User: The target is D-aminoacyl-tRNA deacylase from leotiomyceta: MKAILQRVLSASVTVDKQLISSIGKGVLVFAAVAPGDTEKDVETLATKVLKMRLWDDEAGGRWKHNVQDIHGEVLCGA

The starting antibody Fv, numbered sequentially along each chain, is: VH: QVQLQESGPGLVKPSQTLSLTCSFSGFSGVLFIYIVGWIRQPSGKGLEWLAHIELVGGPYYNPSLKSRLTISKDTSKNQVSLKITSVTAADTAVYFCARGVILMTMFSSWGQGTLVTVSS VL: DIQMTQSTSSLSASVGDRVTITCRASQSIDNYLNWYQQKPGKAVKLLIYWASSLRSGVPSRFSGSGSGTDYTLTISSLQQEDFATYFCQQSFQLPWTFGQGTKLEIK

Model: All structures and changes in binding here are predictions, not measurements.

User: Would heavy-chain E54Y and L103I help or hurt the interaction with the target?

Model: Neither, really: predicted binding is about the same, so the starting design remains the current lead. Heavy-chain E54 hydrogen-bonds to target S21, whereas tyrosine only grazes target C76 and A78. Heavy-chain I103 keeps the leucine's hydrophobic contacts with target A31 and V33, trading C76 and A78 for V42.

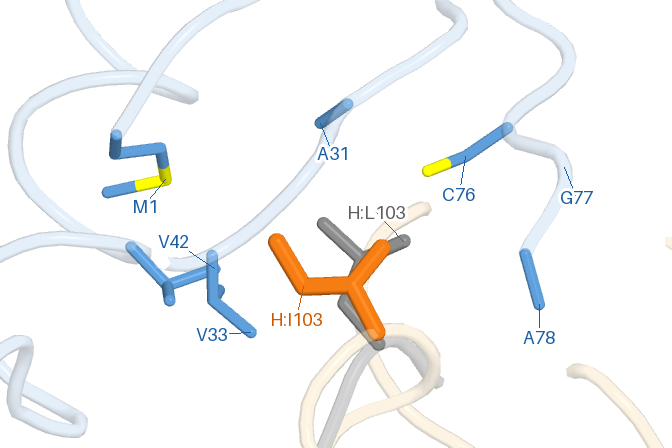
Heavy-chain L103I near target A31, V33, V42, C76 and A78, with the old side chain gray, the new one orange and target residues blue. These views use one predicted model apiece and draw its polar contacts as dashes; the text follows the consensus of the predictions, so the two can differ.

User: Is binding lower or higher after heavy-chain S28K and F32N with light-chain S53Y?

Model: Lower, by prediction. The serines only brush the target, but heavy-chain F32 covers target A46, V49, L50, V74 and C76. Polar asparagine probably suits that hydrophobic patch poorly, though this mutant cannot be placed reliably enough to read its contacts.

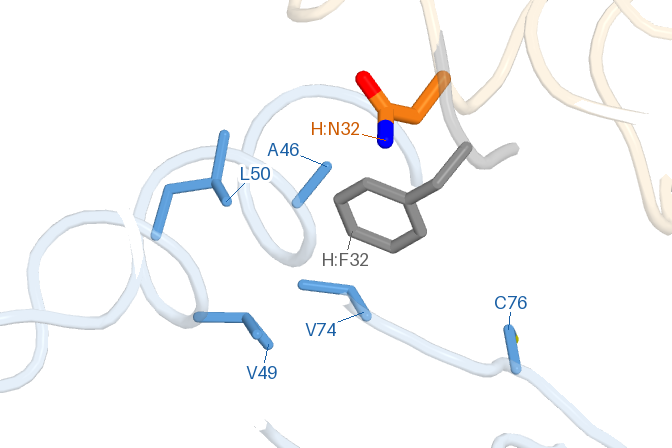
Heavy-chain F32N beside target A46, V49, L50, V74 and C76.

User: I'm thinking about heavy-chain G100A and T105K. Worth it?

Model: Probably, yes. A gain in binding is predicted, and both join the current lead. Neither CDR-H3 position holds a target contact before or after. Light-chain W50 gains packing against target D37, while heavy-chain E54 and G58 lose their hydrogen bonds to the target's I20–S21 strand. These contacts don't explain the gain; alanine may stiffen the loop.

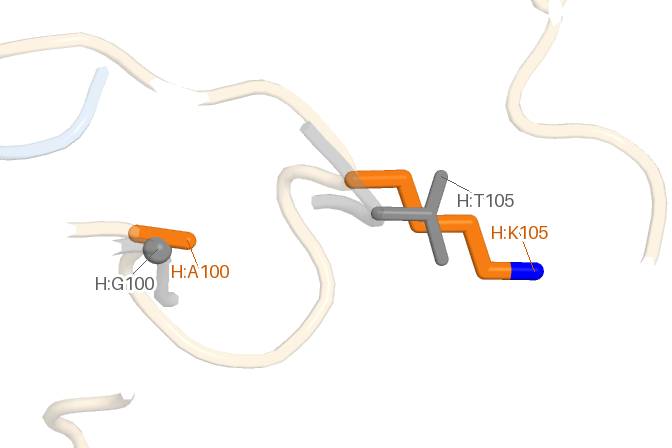
Heavy-chain G100A and T105K, with no target residue close enough to draw.

User: Do heavy-chain S28Y and G57T with light-chain S53Q make the antibody stick better?

Model: No, predicted binding is worse. Heavy-chain T57 rests against target S21 and L75, where glycine only skimmed S21, but heavy-chain Y28 loses the serine's faint contact with target E43. Light-chain position 53 still grazes target G36. Elsewhere, light-chain R55 gains a salt bridge to target E39 and light-chain W50 leaves target D37. No single cause stands out.

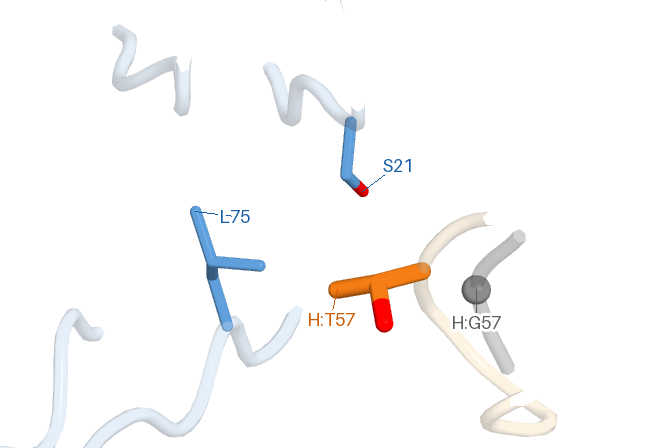
Heavy-chain G57T beside target S21 and L75.

User: Would heavy-chain Y34T, Y60F and S108M help or hurt?

Model: Hurt, with a large predicted loss. In the current lead, heavy-chain Y34 and S108 hydrogen-bond to target E43 and E39 respectively, and heavy-chain Y60 lies against target I20. The mutant has no trustworthy bound arrangement, but threonine may be too short to reach its glutamate, and methionine has no hydroxyl to offer.

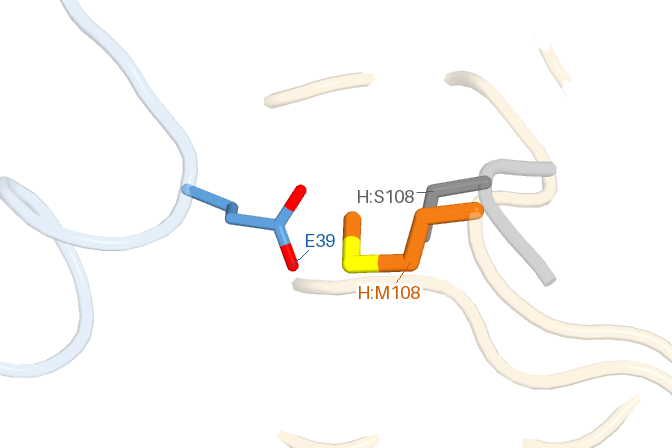
Heavy-chain S108M beside target E39.

User: Is binding lower or higher after heavy-chain G58R and light-chain Y49E?

Model: It is predicted to be lower. Arginine makes fuller contact with target I20 than glycine does, but light-chain E49 loses the tyrosine's hydrogen bond to the target D37 backbone. Heavy-chain M106 and light-chain W50 also come off target E39 and D37 respectively. Added negative charge may be unwelcome beside this acidic stretch.

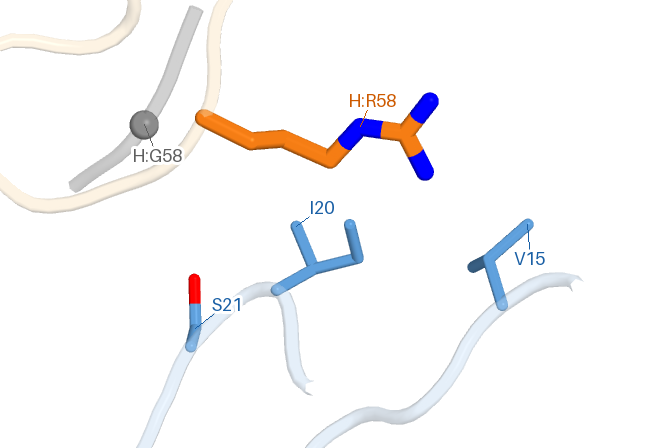
Heavy-chain G58R near target V15, I20 and S21.

User: Are heavy-chain Y60N and M106T worth making?

Model: Not for binding; little change is expected, and the current lead stays. Heavy-chain Y60 leans on target I20 and heavy-chain M106 on target E39, while neither smaller, polar replacement holds a contact. That suggests these two contacts contribute little.

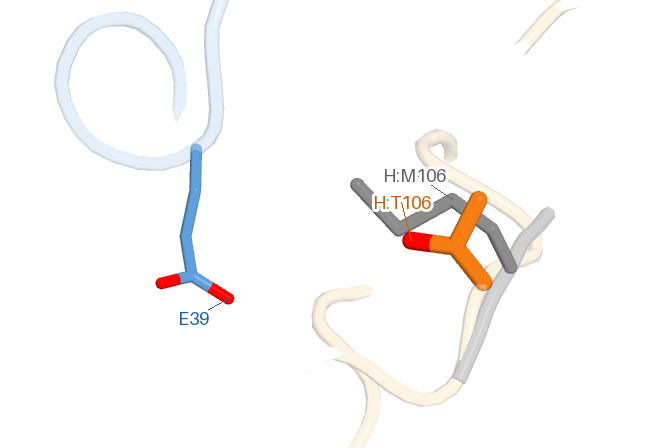
Heavy-chain M106T beside target E39.

User: Do heavy-chain G57D and I102V with light-chain S53F improve binding?

Model: No, they weaken it in the prediction. Two marginal contacts grow: heavy-chain D57 hydrogen-bonds to target S21, and light-chain F53 covers target P35 and G36. Light-chain W50 shifts from target D37 to P35. However, heavy-chain V102 gives up the isoleucine's packing against target C76 and only brushes V42, a loss that may outweigh the additions.

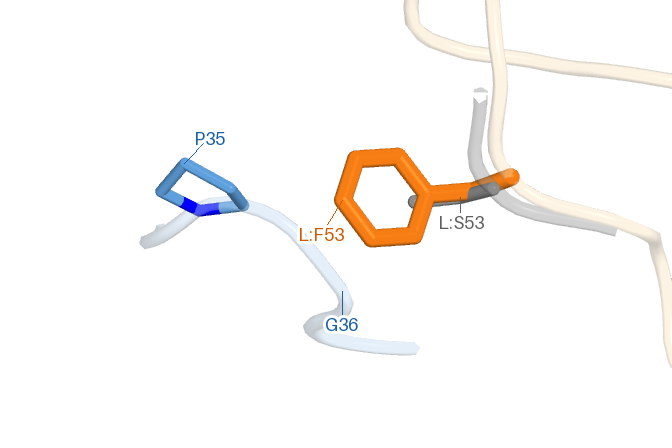
Light-chain S53F beside target P35 and G36.

User: Would heavy-chain Y60F and M106Q help or hurt?

Model: Hurt, according to the prediction. Phenylalanine keeps the tyrosine's contact with target I20, while glutamine loses the methionine's contact with target E39. Heavy-chain V30 and L103 pick up target T47 and V42 respectively. Since heavy-chain Y60N with M106T sheds both original contacts without evident cost, the contacts don't explain this decline.

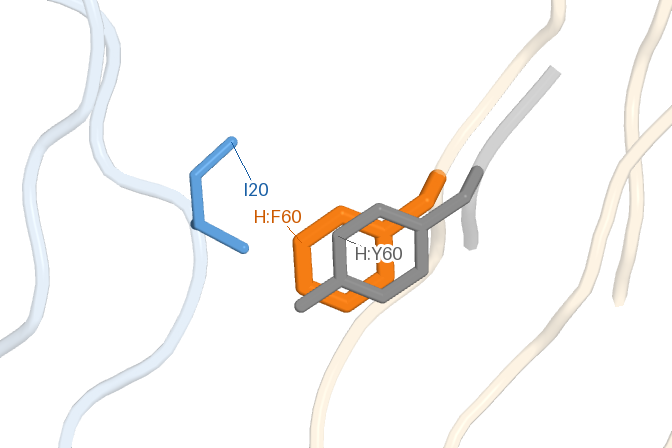
Heavy-chain Y60F beside target I20.

User: Is binding lower or higher with heavy-chain F32V and G58K plus light-chain Y49H?

Model: Lower, as modelled. Heavy-chain V32 only skims target A46 and L50, apparently too small for the patch phenylalanine covers. Light-chain H49 loses the hydrogen bond to target D37, and heavy-chain K58, like glycine, hardly reaches target I20. Among other shifts, heavy-chain S28 replaces Y34 in bonding to target E43, and heavy-chain I102 leaves target C76, so the blame may be shared.

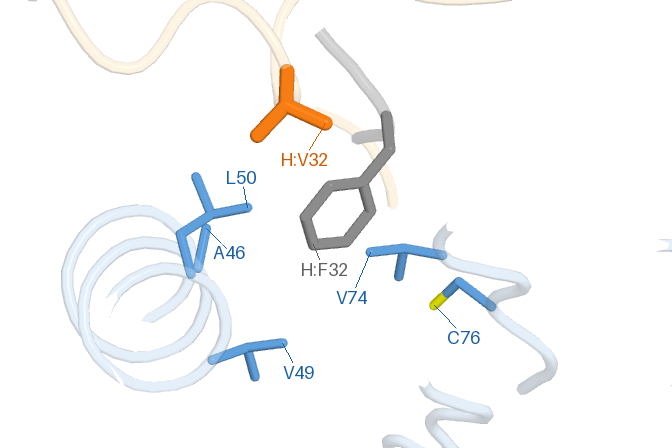
Heavy-chain F32V near target A46, V49, L50, V74 and C76.

User: I'm considering heavy-chain V56E and L103P with light-chain Y32N. Worth it?

Model: Probably, yes. Binding is predicted to rise, and all three enter the current lead. Heavy-chain P103 keeps target A31 and V33 and exchanges A78 for V42; the other two positions have no lasting contact before or after. Heavy-chain G58 regains its backbone hydrogen bonds to target I20 and S21, heavy-chain M104 adds target V33, and light-chain W50 leaves target D37. Proline may steady CDR-H3 while staying nonpolar, but its effect isn't isolated.

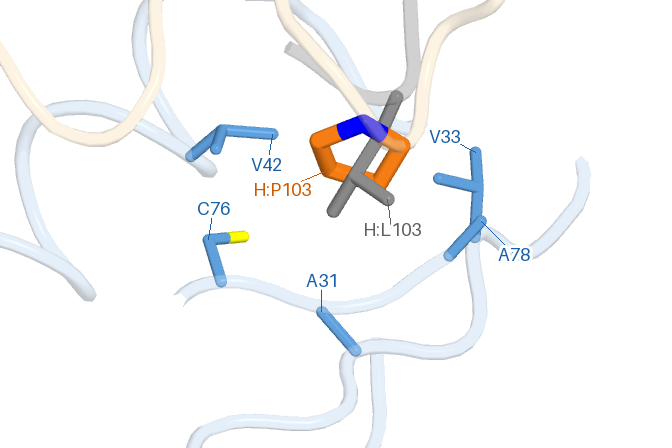
Heavy-chain L103P near target A31, V33, V42, C76 and A78.

User: Do heavy-chain V30W and G58Q with light-chain Y49K make it stick better?

Model: No, predicted binding is far worse. Heavy-chain V30 fits against target A46, T47 and L50, whereas tryptophan, perhaps too bulky, finds no stable contact. Heavy-chain Q58 touches target I20 but loses both backbone hydrogen bonds, while light-chain K49 preserves the bond to target D37. Among other changes, heavy-chain E56 comes near target E73, where like charges may repel.

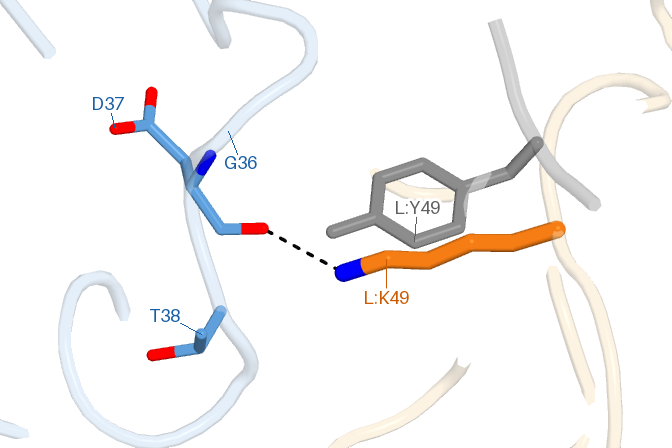
Light-chain Y49K beside target G36, D37 and T38.

User: Would light-chain R55Q and F92V help or hurt?

Model: Neither, really. Computed binding is about level, so neither is kept. Light-chain R55 only grazes target E39 in the current lead, so glutamine has little to lose, and light-chain position 92 holds no contact either way. Light-chain W50 regains target D37 as heavy-chain M104 loses target V33.

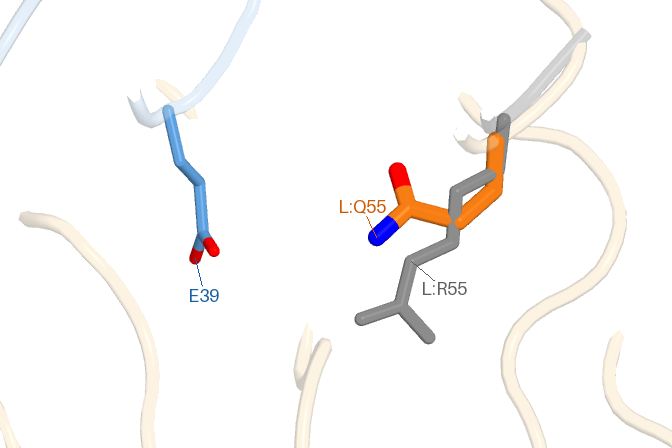
Light-chain R55Q beside target E39.

User: Is binding lower or higher after heavy-chain G29N and light-chain D30S?

Model: Neither; it is predicted to be essentially the same, and the current lead stands. Neither position engages the target steadily before or after, and heavy-chain M104 slips off target V33 without apparent cost.

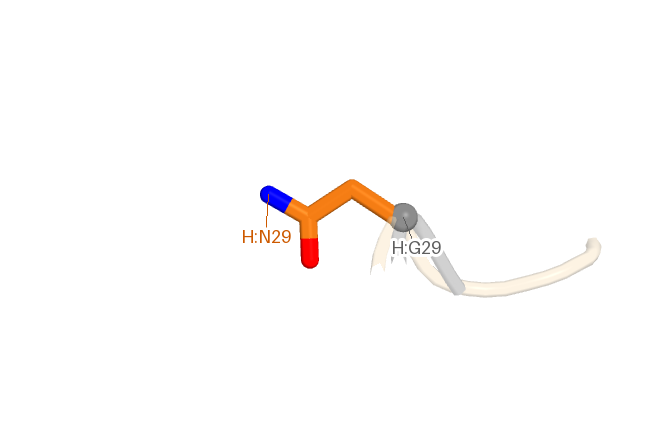
Heavy-chain G29N, with no target residue close enough to draw.

User: What about heavy-chain G29N and I35Q with light-chain D30S? Worth it?

Model: Probably, yes. Stronger binding is predicted, and this mutant becomes the current lead. The other two mutations are neutral as a pair, which points to heavy-chain I35Q, at least in their company. None of the three positions has a steady target contact before or after, so the effect is probably indirect, perhaps through loop positioning. Heavy-chain K66 gains a hydrogen bond to target Q18, and heavy-chain P103 trades target V33 for C76.

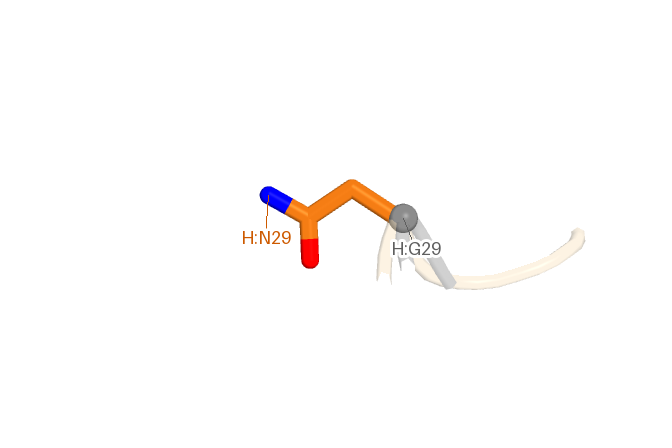
Heavy-chain G29N in this mutant, with no target residue near enough to show.

User: Which design is best overall?

Model: The current lead, with heavy-chain G29N, I35Q, V56E, G100A, L103P and T105K and light-chain D30S and Y32N. It is predicted to bind far better than the start, with moderate confidence in the modelled interface. Its sequence is: VH: QVQLQESGPGLVKPSQTLSLTCSFSGFSNVLFIYQVGWIRQPSGKGLEWLAHIELEGGPYYNPSLKSRLTISKDTSKNQVSLKITSVTAADTAVYFCARAVIPMKMFSSWGQGTLVTVSS VL: DIQMTQSTSSLSASVGDRVTITCRASQSISNNLNWYQQKPGKAVKLLIYWASSLRSGVPSRFSGSGSGTDYTLTISSLQQEDFATYFCQQSFQLPWTFGQGTKLEIK

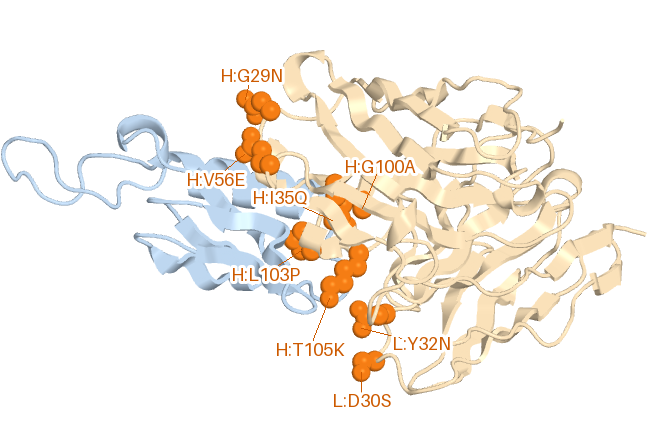
The whole final complex, with the target pale blue, the antibody pale orange and side chains that differ from the start as orange spheres.

User: What does this target want from a binder?

Model: The predictions favor hydrophobic coverage of the target's V42–L50 helix and nearby strands: compact heavy-chain V30, aromatic F32 and aliphatic I33, plus nonpolar heavy-chain V101, I102, P103 and M104 around target A31, V33, V42 and C76. Light-chain W50 covers the target's V33–P35 loop.

They also favor hydrogen-bond donors and positive charge facing the acidic stretch: heavy-chain Y34 for target E43, heavy-chain R99 and S108 for target E39, and light-chain Y49 for the target D37 backbone. The target's Q18–S21 strand pairs with the heavy-chain G58 backbone and bonds to heavy-chain E54 and K66.

Mutants that shrink heavy-chain F32 or I102, enlarge heavy-chain V30, or replace heavy-chain Y34, G57, G58 or S108 or light-chain Y49 or S53 all fare worse, though always with several mutations at once. Extra contacts alone guarantee nothing, and most of the retained mutations lie at positions with no steady target contact.